# Mutating an antibody against a cupin domain

Our target is a cupin type-2 domain-containing protein: MEPNSLTVLDLGDLTQAVTTYTNLSLAAVNDHVVKVSVMTEPYHWHYHPNSDETFIMIEGVLLIDLETETIELQPGQLVTIPKNRIHRTRPKGERSVNLTVEHSDIETVSVDGAGL

We start from this antibody Fv, its heavy (H:) and light (L:) chains each numbered sequentially: VH: EVQLLESGGGLVQPGGSLRLSCAASGFTFNVYPMSWVRQAPGKGLEWVSSITGVLRNTYYADSVKGRFTISRDNSKNTLYLQMNSLRAEDTAVYYCARAIEQGEYKELLMDVWGQGTTVTVSS VL: QAVLTQPASLSASPGASASLTCTLRSGISVGGYSIYWYQQKPGSPPQYLLRYYSDSAKQQGSGVPSRFSGSKDASANAGILLISGLQSEDEADYYCMISHNYTNVFGGGTKLTVL

Co-folded model of the target and the binder:
Amino acid sequence: MEPNSLTVLDLGDLTQAVTTYTNLSLAAVNDHVVKVSVMTEPYHWHYHPNSDETFIMIEGVLLIDLETETIELQPGQLVTIPKNRIHRTRPKGERSVNLTVEHSDIETVSVDGAGL
Amino acid sequence: EVQLLESGGGLVQPGGSLRLSCAASGFTFNVYPMSWVRQAPGKGLEWVSSITGVLRNTYYADSVKGRFTISRDNSKNTLYLQMNSLRAEDTAVYYCARAIEQGEYKELLMDVWGQGTTVTVSS
Amino acid sequence: QAVLTQPASLSASPGASASLTCTLRSGISVGGYSIYWYQQKPGSPPQYLLRYYSDSAKQQGSGVPSRFSGSKDASANAGILLISGLQSEDEADYYCMISHNYTNVFGGGTKLTVL
Repeated sequence: MEPNSLTVLDLGDLTQAVTTYTNLSLAAVNDHVVKVSVMTEPYHWHYHPNSDETFIMIEGVLLIDLETETIELQPGQLVTIPKNRIHRTRPKGERSVNLTVEHSDIETVSVDGAGL
Repeated sequence: EVQLLESGGGLVQPGGSLRLSCAASGFTFNVYPMSWVRQAPGKGLEWVSSITGVLRNTYYADSVKGRFTISRDNSKNTLYLQMNSLRAEDTAVYYCARAIEQGEYKELLMDVWGQGTTVTVSS
Repeated sequence: QAVLTQPASLSASPGASASLTCTLRSGISVGGYSIYWYQQKPGSPPQYLLRYYSDSAKQQGSGVPSRFSGSKDASANAGILLISGLQSEDEADYYCMISHNYTNVFGGGTKLTVL
């Protein structure tokens, strides 16, 4: 009943006291979901076979490692990682906050030995 | 301060029903997934059920599918477990847990636990 | 066959190390899963200790001492919780868990006794 209610969420309130790696789904937009991620350590290498994933930077700096380069995402910037693209994410410093937009049924395939 | 307080446990006969409640405070309840985990006397932990926050998708262990229903009332910051067709093997302490999703795939870490409520199913 | 198998008990001396194993059943590869570890002391709810996927993708729980660490033994298809410098307060039950597609499975638990 409630997935698209007119609830205003404050990202500061949701994330300011969060000290460990945390993902939360915030809202559904049709068959897509908006999530917030507070990162305090790297996530391992993976890809999504059935969804692109848009990262929107809010606080701190996010590093997105690809097989051949690293994207540095500053607050106010966004990037879309296409489906099937092997990547991993990590905060540049101790902590970062970003949103993602992705298909609600997103699948994730872990990739052994691709990450550091 | 995050707090979870379970209630609704008790003694019930096989085939009966109980509804457990978990009152949550100290966090924005409606965006956190929530879980129930049980522990039979002298036994290990068994995950029972989880419900996502905003989307309210529900997931169950095979041992309880069709008999138990997880639900939440985000306006009351309360998690529920409706237990029907209870069996002796459902006797356990039932813990309410707050969960957080790990990474970019649907893994739930149960990071805050209540103290549990005891359900005894006995003739 | 259980999804995750743990030995029922393990004993070790204070100051020594304990290596707790969590074996995945055949058909499920440890390499594809994060292994979550929980500690439970008598009369208390479980507490999260740590998660291990690889040396480059792991998490220590809040306030968990660094003498607790995770690893994997791929040849045994097992996750491993290592507790070094054992202290009397480490005497507890230890559970491993995997999580996939919003469903969770615990191992049967290992009772660690510190003699």

Every structure and outcome here is a computed prediction, and none is an experimental measurement.

## The heavy-chain loops and their light-chain neighbours

Step 1 is H:Y32E + H:I100D + H:K106N. In the starting design, our first template, H:Y32 rests on target L24, H:I100 rests on target T22, and H:K106 only grazes target residues 104 to 106.

This variant is predicted to be the weaker binder, so the template stays. H:N106 gains a hydrogen bond to target K35, but both packing contacts fade, and H:E101 loses a hydrogen bond to target N23. Acids are probably poor substitutes for that nonpolar packing, though we cannot separate the three mutations.

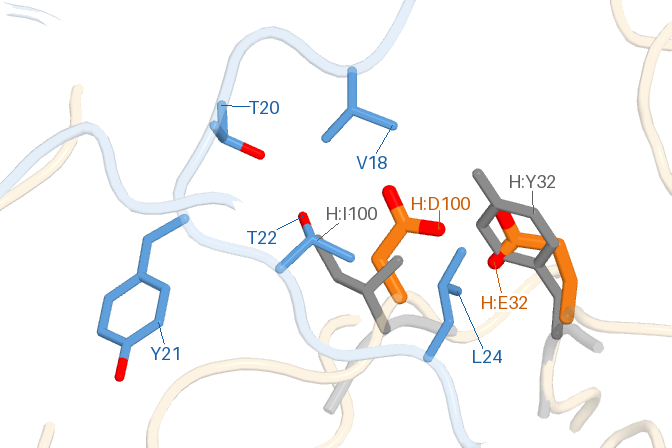
H:I100D and H:Y32E near target T22 and L24, with old side chains in gray, new ones in orange and target residues in blue. Dashes in these pictures mark polar contacts in a single prediction; a bond that most other predictions lack is treated as absent in the text.

Step 2 is H:E104K + L:G32D + L:D55E. H:E104, in CDR-H3, hydrogen-bonds to target histidines H46, H48 and H87, close to the like charge of target E53. L:G32 brushes target S110, and L:D55 has no lasting contact.

Relative to the template, we get an equivalent predicted binder, and keep nothing. H:K104 forms salt bridges with target E53 and E102, but gives up the histidine hydrogen bonds and approaches target K35. Reversing the charge may simply trade one repulsion for another.

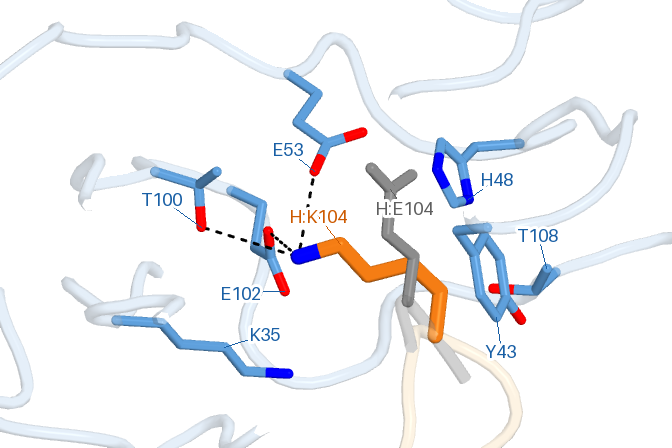
H:E104K among target K35, H48, E53 and E102.

Step 3 is H:Y105R + L:R51G + L:Y102M. H:Y105 lies against target T108, the framework residue L:R51 makes a salt bridge with target E41, and L:Y102 just reaches target K35.

Upon these mutations, the complex is predicted to form about as readily, and the template stands. H:R105 hydrogen-bonds to target Y43 and lies along Y43, H44 and T108, while both light-chain positions lose touch. Perhaps the new contacts offset the missing salt bridge, or perhaps neither matters much.

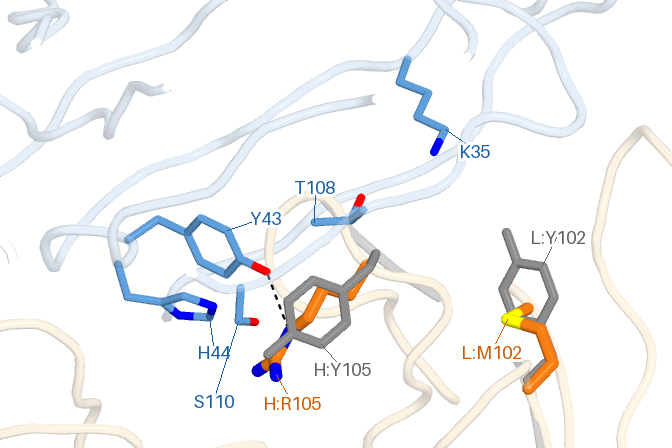
H:Y105R and L:Y102M with target K35, Y43, H44 and T108.

Step 4 is H:N30L + H:Y105T + H:M110L. Again we replace the tyrosine on target T108. H:N30, in CDR-H1, skims target T7, and H:M110 has no regular target partner.

Predicted affinity shows an improvement, and all three mutations enter the template. H:T105 keeps the contact with target T108 and hydrogen-bonds to target Y43 through both backbone and side chain. Next door, H:K106 now engages target I106. Neither leucine adds a contact, so position 105 is the likeliest contributor, although this step does not isolate it.

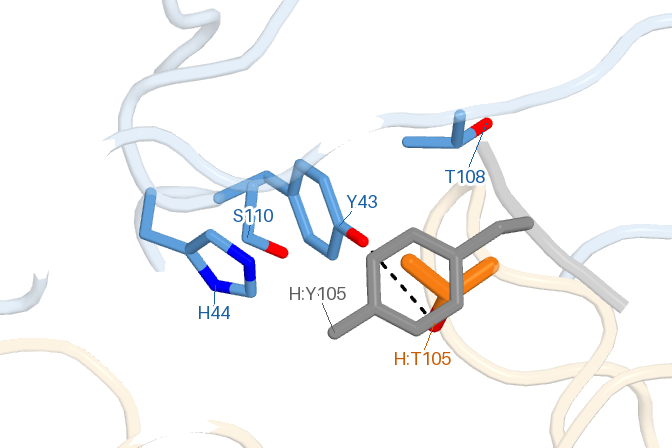
H:Y105T beside target Y43, H44 and T108.

## CDR-H3 along target residues 21 to 26

Step 5 is H:Q102R + H:G103R + L:S56T. H:Q102 hydrogen-bonds to the backbone of target Y21, the H:G103 backbone to target N23, and L:S56 to the backbone of target L116.

Here the predicted affinity is compromised, so we keep the template. The arginines do find salt bridges, H:R102 with target E41 and H:R103 with target E53. But the original hydrogen bonds go, and H:T105 and H:K106 lose their packing. Accommodating two long side chains may unseat the loop.

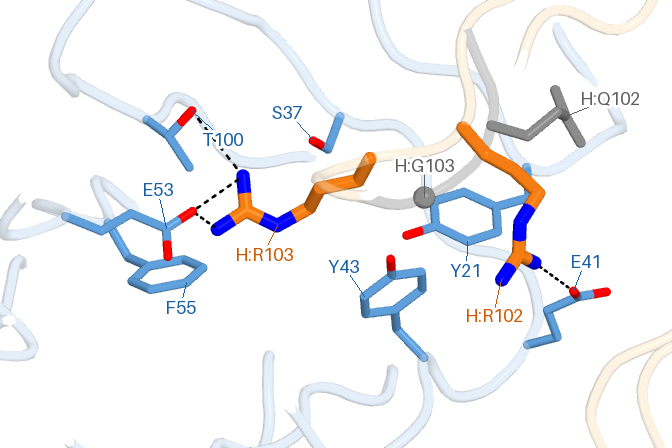
H:G103R and H:Q102R with target Y21, E41, E53 and F55.

Step 6 is H:E101D + H:T105V + L:Y102R. H:E101 pairs backbone to backbone with target N23 and forms a salt bridge with target K35, which L:Y102 grazes. H:T105 has its hydrogen bonds to target Y43.

Built from the template, this variant is the weaker binder in the prediction, and we set it aside. H:D101 keeps the backbone pairing but loses the salt bridge, plausibly because aspartate is one carbon shorter. H:V105 touches target Y43 without hydrogen bonding, and L:R102 puts a positive charge near target K35. Any of these could contribute.

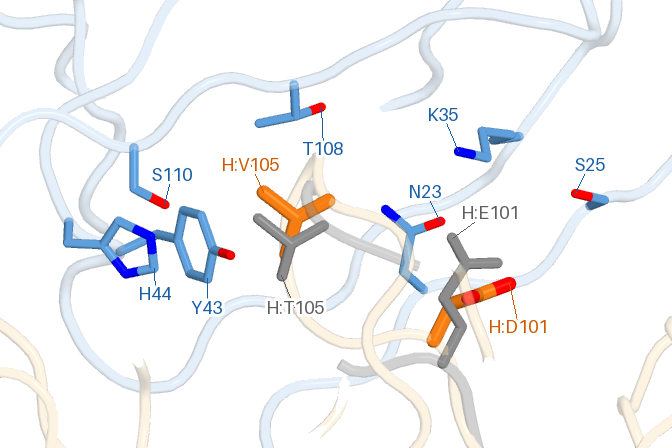
H:T105V and H:E101D near target N23, K35, Y43 and T108.

Step 7 is H:V54T + H:G103A + H:T105I. H:V54, in CDR-H2, covers target S25, L26 and A27, while H:G103 and H:T105 hydrogen-bond to target N23 and Y43, respectively.

Relative to the template, which stays, this makes a poorer predicted binder. H:T54 gains a hydrogen bond to the backbone of target L26. However, H:A103 and H:I105 offer only packing, and H:Q102 releases target Y21. The likely cost is the loss of hydrogen bonds along CDR-H3.

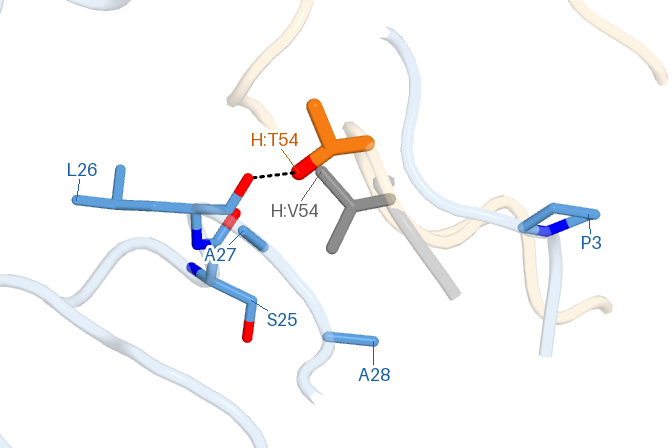
H:V54T beside target S25, L26 and A27.

Step 8 is H:L30F + H:E101L + L:Y53F. H:L30 lightly touches target T7, H:E101 holds target N23 and K35, and L:Y53, in CDR-L2, leans on target H44.

With these mutations the modelled complex forms less readily, and none is kept. H:F30 spreads over target N4, T7 and L9, but the antibody shifts position. H:L101 cannot make a salt bridge, and L:F53 leaves target H44. The added nonpolar contact apparently does not repay those losses.

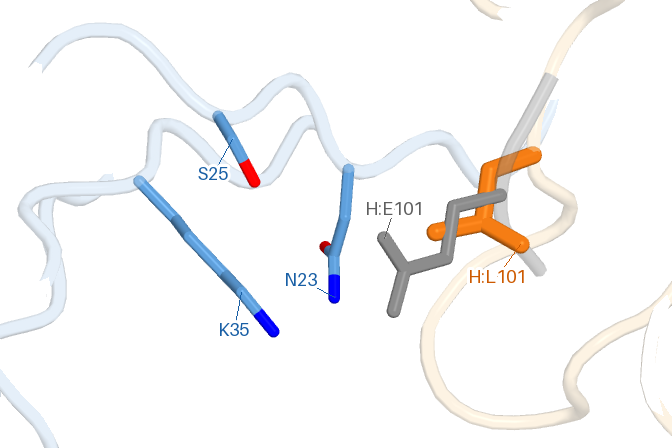
H:E101L with target N23, S25 and K35.

Step 9 is H:E101S + H:G103I + L:Y53S. Recall their partners on the target: N23 and K35 for the glutamate, N23 for the glycine, and H44 for the tyrosine.

Computed affinity shows a decline from the template, which we retain. H:I103 reaches target Y21, N23, S37 and M39, but H:S101 keeps only its backbone pairing, L:S53 loses contact, and the antibody again sits differently. Both shifted variants alter H:E101 and L:Y53, suggesting that one or both help set the orientation.

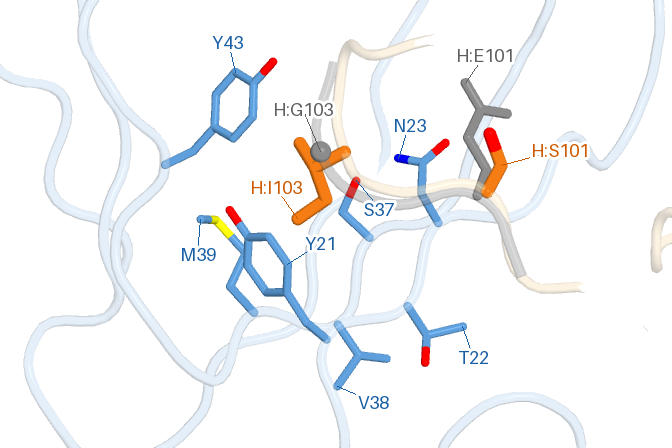
H:G103I and H:E101S near target Y21, N23, S37 and M39.

Step 10 is H:Y32M + H:V54H + H:G103F. That changes every heavy-chain CDR: H:Y32 on target L24, H:V54 over target residues 25 to 27, and H:G103 at target N23.

Predicted affinity is essentially unaltered, and so the template holds. H:M32 scarcely reaches target L24, while H:H54 still covers target S25 and L26. Notice that H:F103 settles against target Y21, E41 and Y43 and preserves the backbone hydrogen bond to N23. Arginine, alanine and isoleucine all lose it, so that bond may matter more than side-chain size.

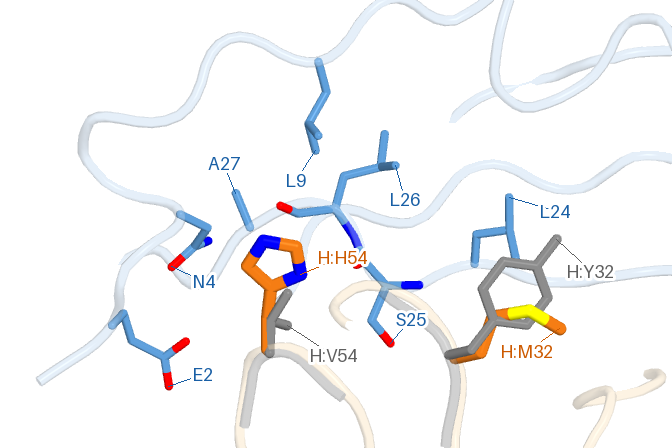
H:V54H and H:Y32M along target L24, S25, L26 and A27.

## The CDR-H3 tip and CDR-L2

Step 11 is H:T105G alone. The threonine hydrogen-bonds to target Y43 and sits against target T108.

Toward the target, this variant is the stronger predicted binder, and it becomes the template. Yet H:G105 only brushes those residues, and H:V54 and H:K106 lose some packing. The contacts do not explain the gain. Glycine may let the loop adopt a more comfortable backbone shape.

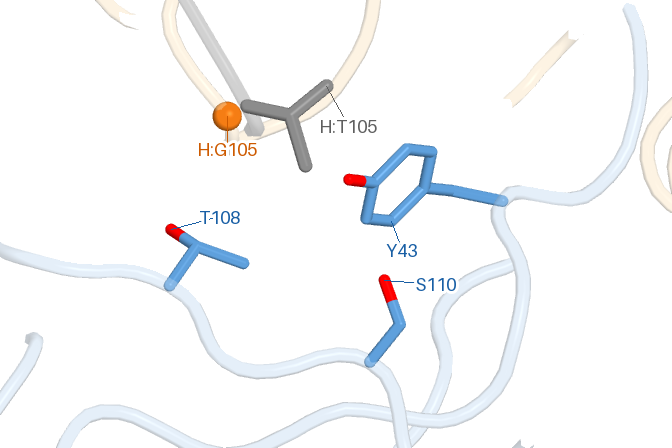
H:T105G near target Y43, T108 and S110.

Step 12 is H:E104G, also alone. The glutamate fits against target Y43, H46 and H48 and hydrogen-bonds to both histidines, with the negative target E53 nearby.

Relative to the template, this mutation is predicted to make a poorer binder, and we drop it. H:G104 retains only a backbone hydrogen bond to target T108. Relieving the charge repulsion seemingly cannot make up for leaving this pocket empty.

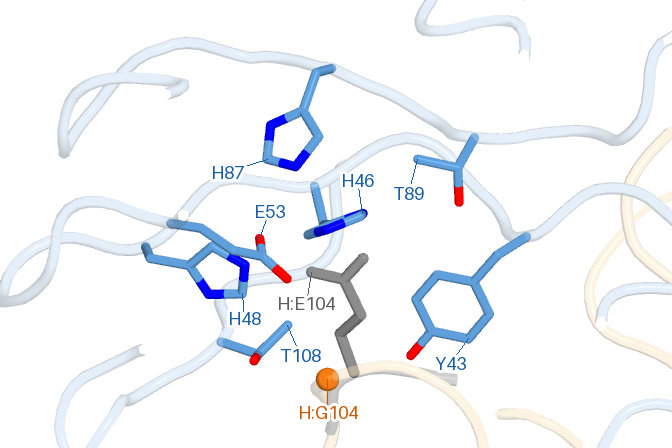
H:E104G among target Y43, H46, H48, E53 and T108.

Step 13 is H:E104P + L:S56I. We replace the same glutamate in the histidine pocket, together with a CDR-L2 serine that now skims target P42 and R88.

Upon this pair, the complex is expected to form more readily, and both join the template. H:P104 nestles against target Y43, H46 and T108, keeping the backbone hydrogen bond to T108, while L:I56 rests on target P42. Elsewhere, H:R56 gains a salt bridge with target E2, and L:Q59 a hydrogen bond to target T20. Proline plausibly occupies the pocket without a charge and stiffens the loop, but the isoleucine could also be responsible.

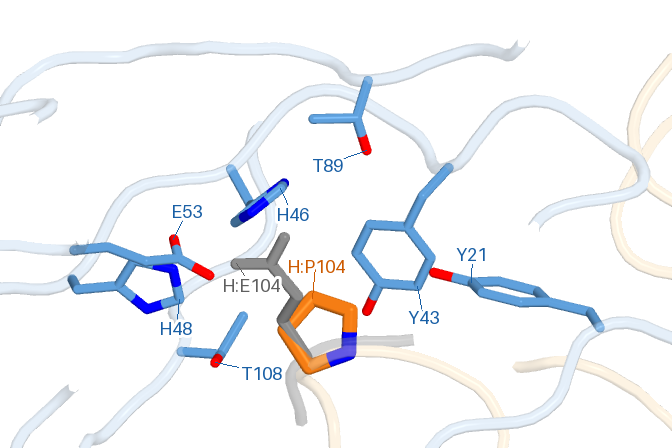
H:E104P with target Y43, H46, E53 and T108.

Step 14 is H:E101S + L:R51N + L:I56F. H:E101 and L:R51 form salt bridges with target K35 and E41, respectively, and L:I56 contacts target P42.

Predicted affinity declines from the template, which remains in place. L:F56 extends across target P42, R88 and R90, and H:E107 picks up target Y43. But both salt bridges disappear, along with the H:G103 hydrogen bond to target N23, and those losses probably outweigh the gains.

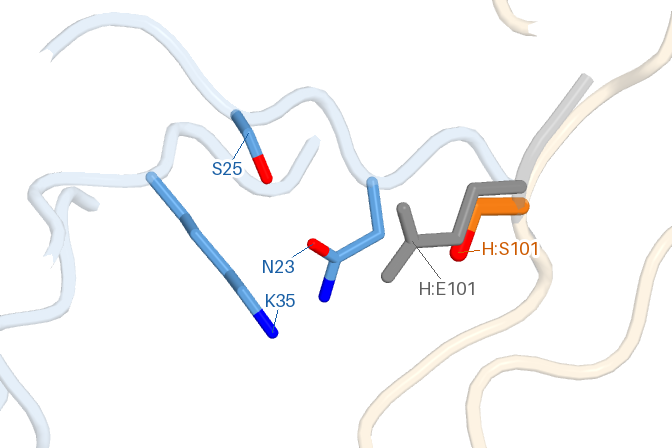
H:E101S beside target N23, S25 and K35.

## The whole interface

The best design of the series is the one from step 13. It carries H:N30L + H:E104P + H:Y105G + H:M110L + L:S56I and is predicted to bind far better than the start, with a confidently modelled interface.

Here is its sequence: VH: EVQLLESGGGLVQPGGSLRLSCAASGFTFLVYPMSWVRQAPGKGLEWVSSITGVLRNTYYADSVKGRFTISRDNSKNTLYLQMNSLRAEDTAVYYCARAIEQGPGKELLLDVWGQGTTVTVSS VL: QAVLTQPASLSASPGASASLTCTLRSGISVGGYSIYWYQQKPGSPPQYLLRYYSDIAKQQGSGVPSRFSGSKDASANAGILLISGLQSEDEADYYCMISHNYTNVFGGGTKLTVL

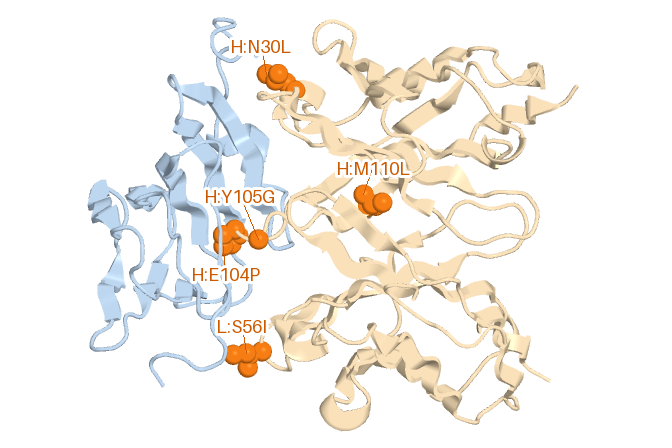
The whole final complex, with the target in pale blue, the binder in pale orange and side chains that differ from the start as orange spheres.

So what does this target want? The predictions favor a CDR-H3 held along target residues 21 to 23, with nonpolar H:I100 on T22 and hydrogen bonds from H:E101, H:Q102 and the backbone of H:G103. They favor glutamate at H:101, with the length and charge to pair with target K35. Every variant replacing it fares worse, though each carries other mutations too.

At the loop tip, they favor a side chain that occupies the histidine pocket from H:104, proline in the best design, followed by glycine at H:105. Around that core, the best design lays H:V31, H:Y32 and H:V54 over target residues 24 to 26, with a tyrosine at L:53 on target H44 and a nonpolar L:I56 on target P42.

The predictions argue against emptying the pocket and, more tentatively, against acids at H:32 and H:100. They also disfavor gaining extra packing or salt bridges at the expense of the hydrogen bonds to target Y21 and N23.